# A minibinder against a staphylococcal glyoxalase-family protein

A tryptophan sits on a loop at one edge of this site, beside a short helix and several strands. The target is a glyoxalase/fosfomycin resistance/dioxygenase domain-containing protein from Staphylococcaceae, and the binder is a 65-residue helical miniprotein.

Target sequence: MIKAVQYFNYSNALEALEFYEKNFDAVINTKIMASDPKFAAGLDEMGMSAEDAETFVMNAEFEVLGQRFMASSTWQHKDIDNSGAIITFVFDSNNEEELNAVTNLYNKAVEAGCRVDMKLGPTEWTRYFASFKDPYSINWMISGE

Starting binder: SLSKKEEKEIEKEKAKQLKEAARLLKKGDFDSAIEIFNDMMVLDAMLGDFNSGIYYLKFIEQFQQ

Every effect described here rests on computed assessments of predicted structures, with nothing measured.

At the start, the binder's first helix lay along the target helix bearing Phe39, Gly42, Glu45 and Met46. Its third helix reached across to the target's strands and Trp75. Each variant introduced binder mutations into the working design, the best so far, and was compared with it.

## p.Lys26Glu

This first-helix mutation was predicted to impair binding and was dropped. Lys26 had formed a salt bridge with target Glu45 and a hydrogen bond to its backbone. Glutamate lost both and set like charges side by side, the probable cause. Binder Tyr55 also lost its hydrogen bond to target Lys38.

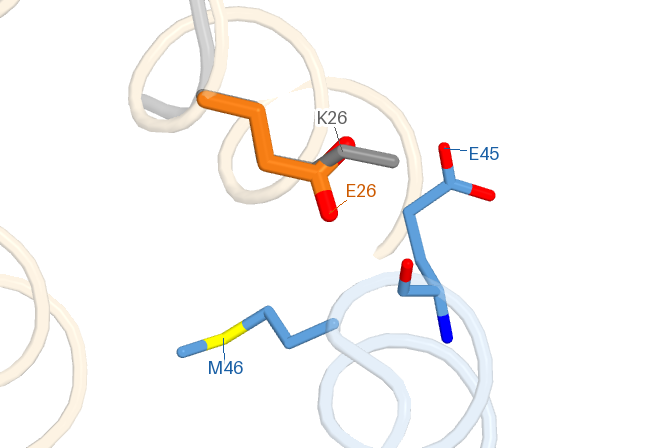
The p.Lys26Glu mutation near target Glu45 and Met46, with the old side chain gray, the new one orange and target residues blue. Throughout, dashed lines are the polar contacts of just the one model drawn; only those that persist from model to model count as bonds in the text.

## p.Ala22Val

The modelled interface improved with p.Ala22Val, which entered the working design. Both residues lay against target Gly42, Glu45 and Met46 from the first helix. Glycine leaves a hollow on a helix surface, and valine plausibly filled it better, although binder Gln62 and Gln65 lost backbone hydrogen bonds.

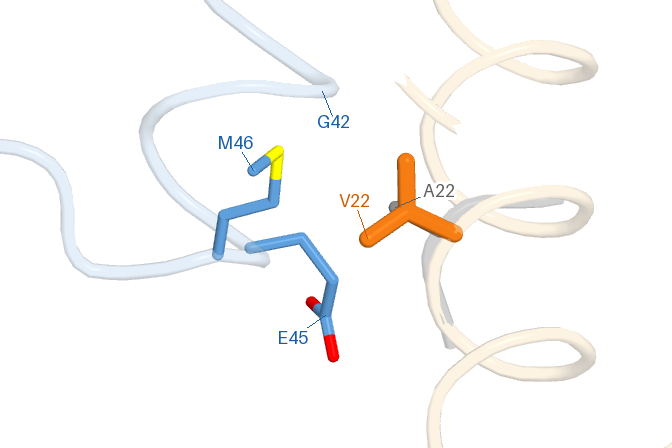
The p.Ala22Val mutation with target Gly42, Glu45 and Met46.

## p.Val22Arg + p.Asp49Asn

This pair was predicted to be severely damaging and was discarded. The binder could not be placed reliably, so the new contacts are unknown. Arginine may have been too long for valine's niche by target Gly42, while asparagine removed the charge that paired binder loop residue Asp49 with target Lys38. Either could be responsible.

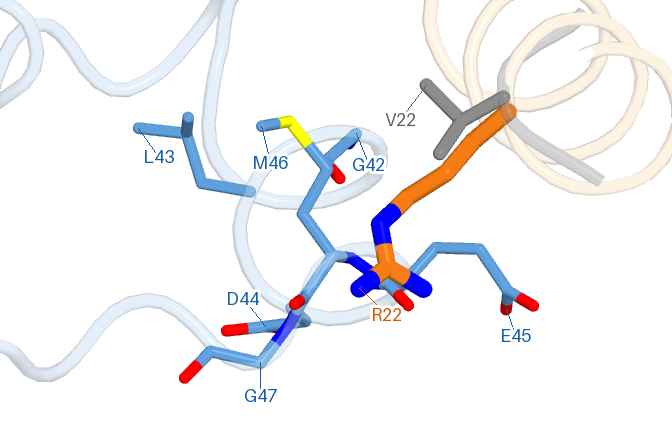
The p.Val22Arg mutation, laid onto the earlier design's pose, with target Gly42, Leu43, Asp44, Glu45, Met46 and Gly47.

## p.Tyr55Phe + p.Gln62Met

Together these third-helix mutations were predicted to improve binding, and both were kept. Phe55 gave up tyrosine's hydrogen bond to target Lys38, stayed against target Ile32, Phe39 and Met58, and reached Asn59. Met62 added target Phe56 to glutamine's contacts with Met46 and Trp75. Less polar side chains may have suited this oily surface, but their contributions were not separated.

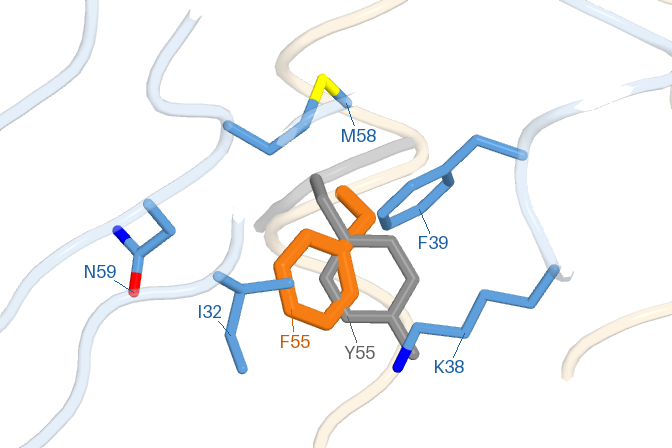
The p.Tyr55Phe mutation among target Ile32, Lys38, Phe39, Met58 and Asn59.

## p.Ile34Thr

Predicted binding was essentially unchanged by p.Ile34Thr, which was not retained. Neither residue made lasting contact with the target from this second-helix position.

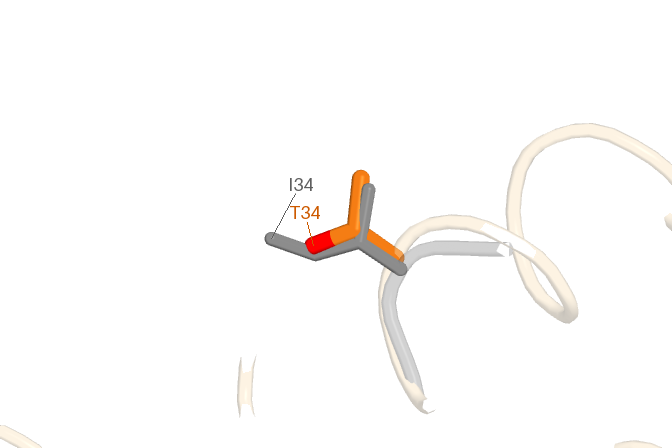
The p.Ile34Thr mutation, with no target residue near enough to draw.

## p.Phe63Asn + p.Gln65Ile

The modelled interface deteriorated sharply with this pair, and it was set aside. No dependable binding arrangement emerged. Phe63, late in the third helix, had covered target Met46, whereas Gln65 in the tail only grazed target Lys78. Losing the aromatic cover seems the likelier cause, though neither mutation was tried alone.

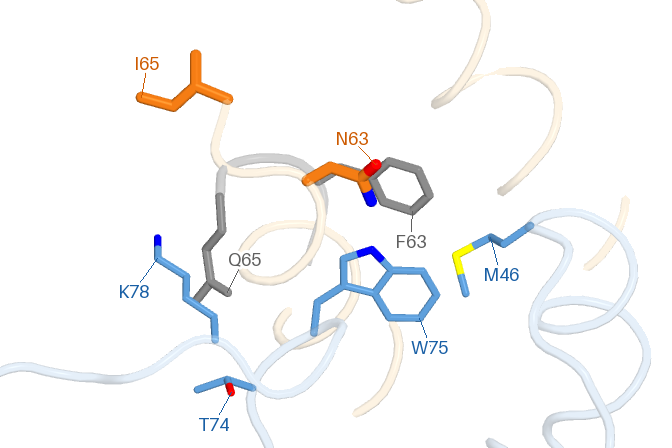
The p.Phe63Asn + p.Gln65Ile mutations with target Met46, Thr74, Trp75 and Lys78.

## p.Lys12Glu

This charge reversal was predicted to be tolerated, without benefit, and was left out. Position 12 in the first helix stayed clear of the target with either charge. Binder Phe55 gained a contact with target Lys38, to no evident effect.

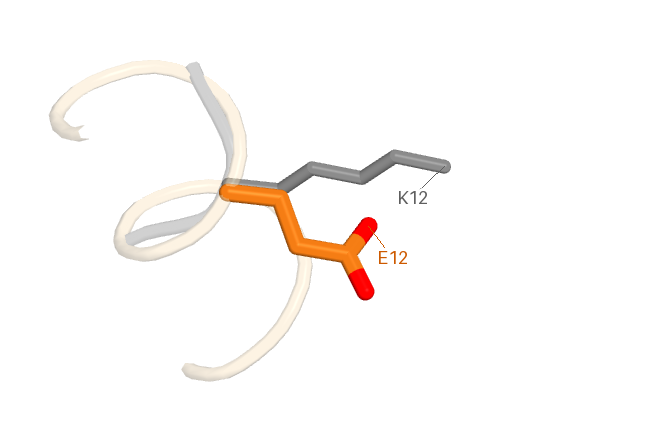
The p.Lys12Glu mutation, with no target residue within drawing range.

## p.Phe55Trp + p.Lys58Ala

These third-helix mutations were predicted to impair binding greatly and were rejected. The binder's position became uncertain. Lys58 had run along target Phe56 and Met58 to hydrogen-bond with Ser72 and the Ser73 backbone, which alanine's side chain cannot do. Tryptophan may also have crowded the space by target Ile32 and Phe39.

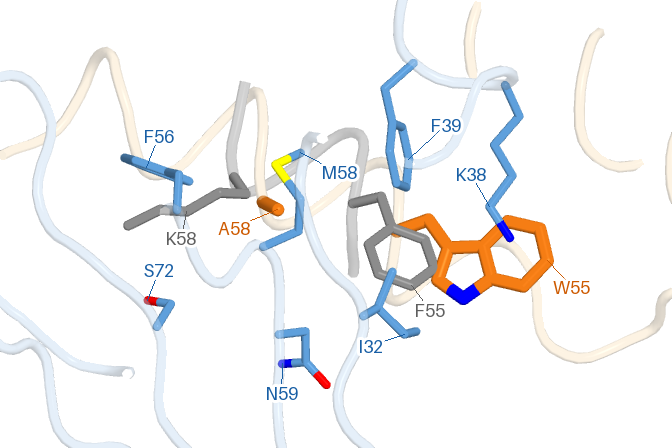
The p.Phe55Trp + p.Lys58Ala mutations with target Ile32, Lys38, Phe39, Phe56, Met58, Asn59 and Ser72.

## p.Lys19Ile + p.Arg23Lys

The modelled interface deteriorated with this first-helix pair, so neither mutation was kept. Ile19 preserved lysine's contacts with target Ala41 and Glu45, but Lys23 did not reproduce the salt bridge that Arg23 had by then formed with Glu45. Weaker charge pairing around that glutamate could reflect either mutation.

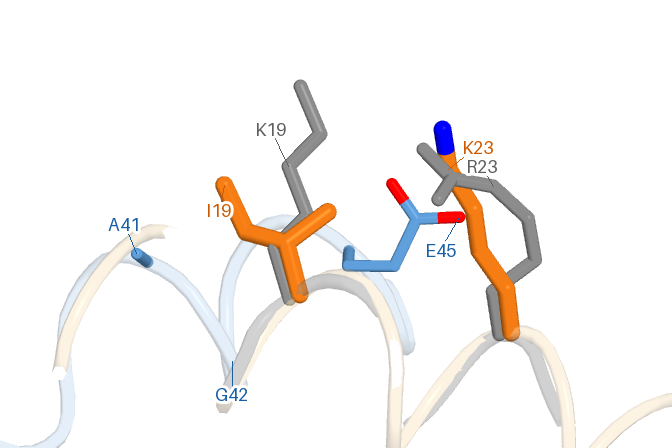
The p.Lys19Ile + p.Arg23Lys mutations beside target Ala41, Gly42 and Glu45.

## p.Lys26Arg + p.Phe55Glu

This combination was predicted to be damaging and was not adopted. Arg26 maintained all of lysine's interactions with target Glu45. Glu55 gained a salt bridge to target Lys38 but lost touch with target Met58 and Asn59. Position 55 is thus the stronger suspect, as an ion pair probably could not repay lost aromatic packing.

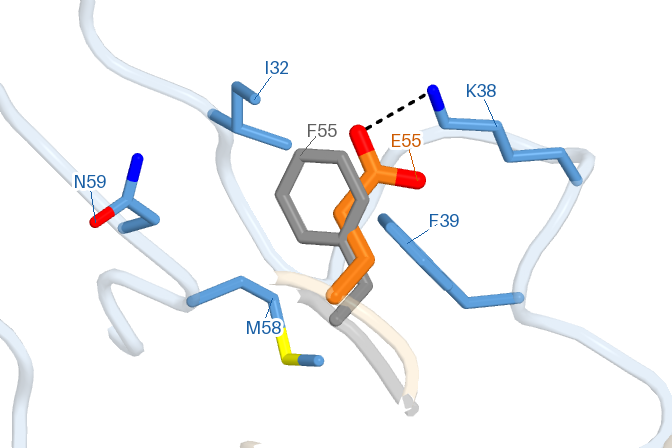
The p.Phe55Glu mutation among target Ile32, Lys38, Phe39, Met58 and Asn59.

## p.Ser3Thr

The modelled interface was no better or worse with p.Ser3Thr, and the working design stood. Both small polar residues stayed away from the target, in the binder's N-terminal loop.

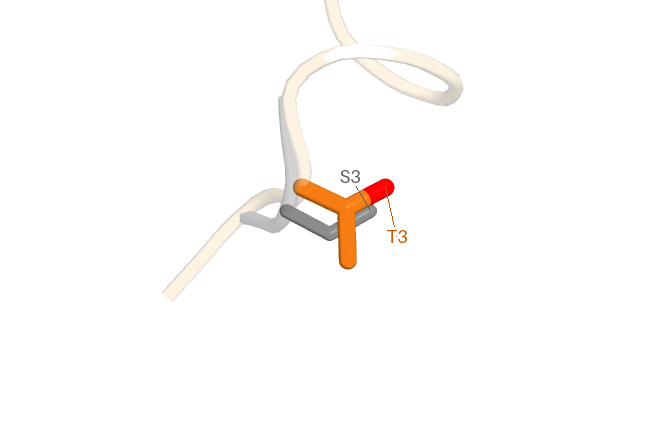
The p.Ser3Thr mutation, with no target residue close enough to show.

## p.Ser3Thr + p.Met62Ala

This pair was predicted to be advantageous and became part of the working design. Since p.Ser3Thr alone had been neutral, the gain probably came from position 62. Alanine gave up methionine's contacts with target Met46 and Phe56, keeping only Trp75. Meanwhile binder Lys58 gained packing and a backbone hydrogen bond with Trp75, and binder Glu61 hydrogen-bonded to it too. The smaller residue may have let the third helix settle against the tryptophan.

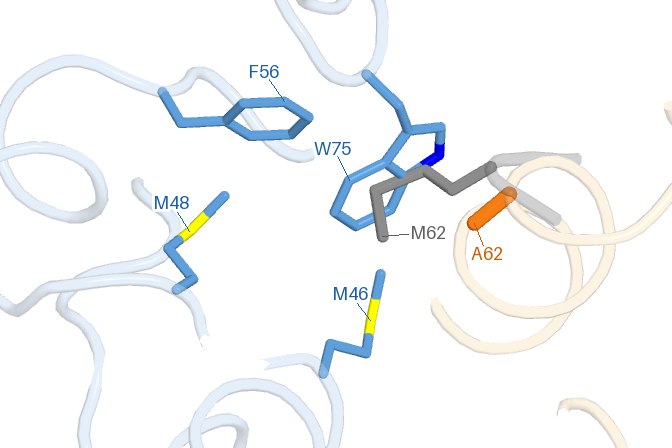
The p.Met62Ala mutation with target Met46, Met48, Phe56 and Trp75.

## p.Lys58Phe

On its own, p.Lys58Phe was predicted to be severely damaging, and it was dropped. The model found no trustworthy placement for the binder. Lysine had offered a slender chain to target Phe56, Met58 and Trp75, and an amine to Ser72 and Ser73. A rigid ring cannot donate those hydrogen bonds; alanine, in the earlier pair, could not either.

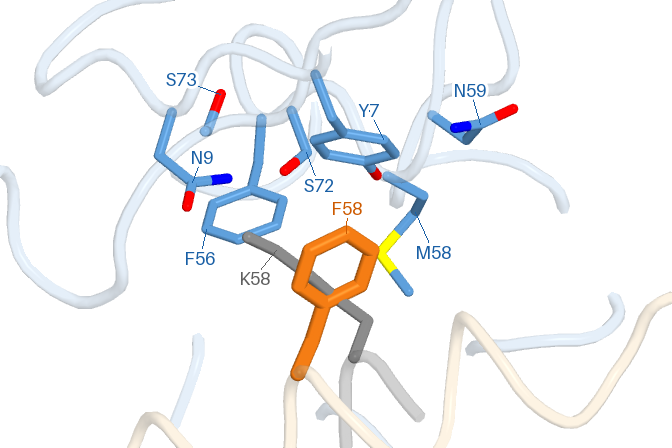
The p.Lys58Phe mutation with target Tyr7, Asn9, Phe56, Met58, Asn59, Ser72 and Ser73.

## p.Ala15Lys + p.Phe59Tyr

The modelled interface deteriorated greatly with these mutations, and both were abandoned. Position 15, in the first helix, only brushed target Ala41 before and after. Tyr59, in the third, kept phenylalanine's contacts with target Phe39, Gly42, Leu43, Met46 and Met58 and added a hydrogen bond to the Phe39 backbone. Binder Leu18, however, lost contact with Phe39. The hydroxyl may have disturbed a snug nonpolar pocket, but the contacts hardly explain so large a decline.

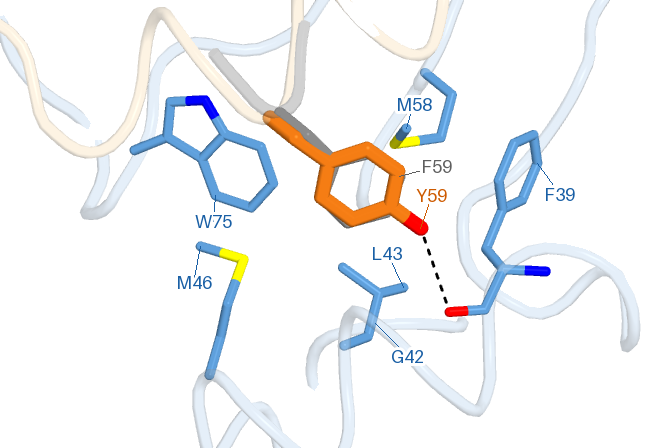
The p.Phe59Tyr mutation among target Phe39, Gly42, Leu43, Met46, Met58 and Trp75.

## p.Val22Leu + p.Glu61Asn

A large loss of binding was predicted for this pair, which went no further. Leu22 reached target Met46 in addition to Gly42 and Glu45, but binder Phe59 lost target Gly42 and Leu43, and binder Lys26 lost its backbone hydrogen bond to Glu45. Leucine may have wedged the helices apart. Asn61 also forfeited glutamate's hydrogen bond to target Trp75, so the cause remains ambiguous.

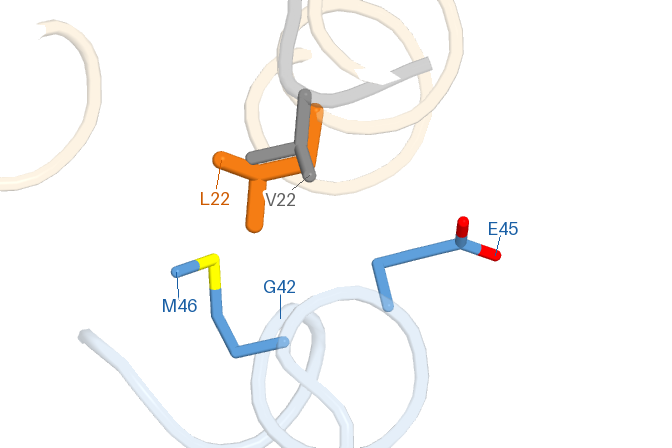
The p.Val22Leu mutation with target Gly42, Glu45 and Met46.

## p.Phe55Tyr + p.Ala62Phe

These third-helix mutations were predicted to impair binding and were not kept. Tyr55 regained the hydrogen bond to target Lys38 but lost target Asn59, and Phe62 touched target Met46 as well as Trp75. Both ran against earlier gains, by restoring a hydroxyl at 55 and bulk at 62, and either may have been costly.

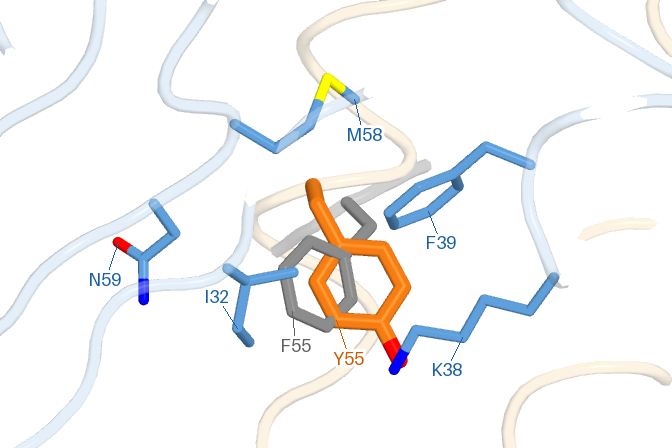
The p.Phe55Tyr mutation among target Ile32, Lys38, Phe39, Met58 and Asn59.

## p.Leu18Met

The modelled interface deteriorated with p.Leu18Met, so leucine stayed. From the first helix, Leu18 had rested against target Phe39 and Gly42. Methionine kept Gly42 but traded Phe39 for Ala41, suggesting that branched leucine fitted the aromatic ring better. Binder Lys19 and Ile54 also lost contact with target Glu45 and Asn59, respectively.

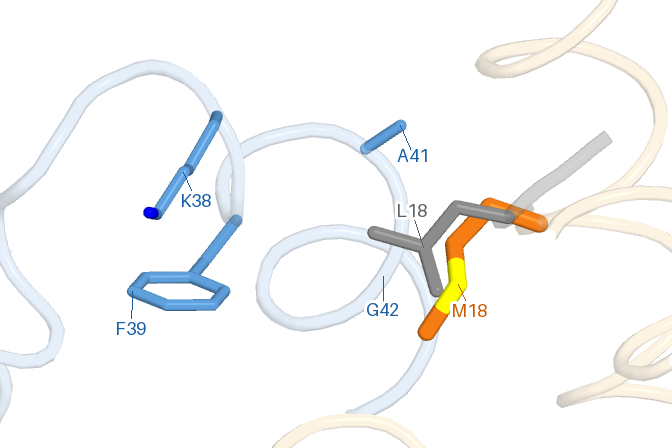
The p.Leu18Met mutation with target Lys38, Phe39, Ala41 and Gly42.

## The resulting design

The best design carried p.Ser3Thr + p.Ala22Val + p.Tyr55Phe + p.Gln62Ala. It was predicted to bind far better than the starting design, with a confidently modelled interface.

Final binder: SLTKKEEKEIEKEKAKQLKEAVRLLKKGDFDSAIEIFNDMMVLDAMLGDFNSGIFYLKFIEAFQQ

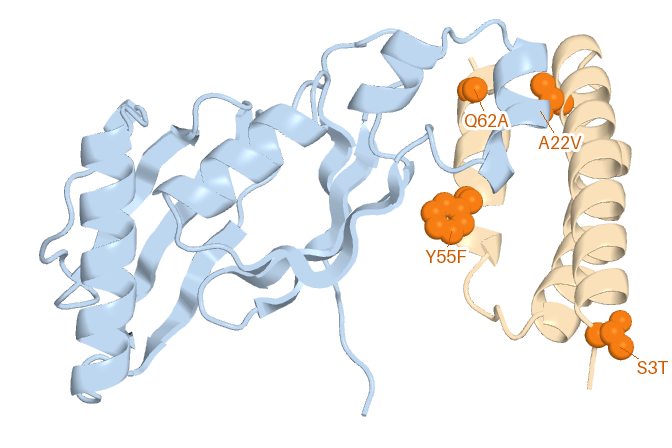
The final complex, with the target pale blue, the binder pale orange and side chains differing from the start as orange spheres.

## What this target wants

The predictions favored a closely fitted nonpolar core around target Phe39, Gly42, Met46 and Met58. The binder supplied it with leucine at 18, valine at 22 and phenylalanines at 55, 59 and 63, while its Ile54 met target Tyr7, Asn59 and Met70.

Around that core, they favored positive residues facing target Glu45, namely binder Arg23 and Lys26, and a lysine at 58 to reach target Ser72 and Ser73. Beside target Trp75, the preferred arrangement was alanine at 62 with a hydrogen-bonding glutamate at 61. Binder positions 3, 12 and 34 were indifferent to the mutations tried.

The clearest things to avoid were an acid at 26, a ring at 58 and methionine at 18. Evidence from paired mutations, which is less certain, also argued against residues larger than valine at 22, bulk at 62, and polar groups at 55, 59 or 63, even where these added a hydrogen bond or salt bridge.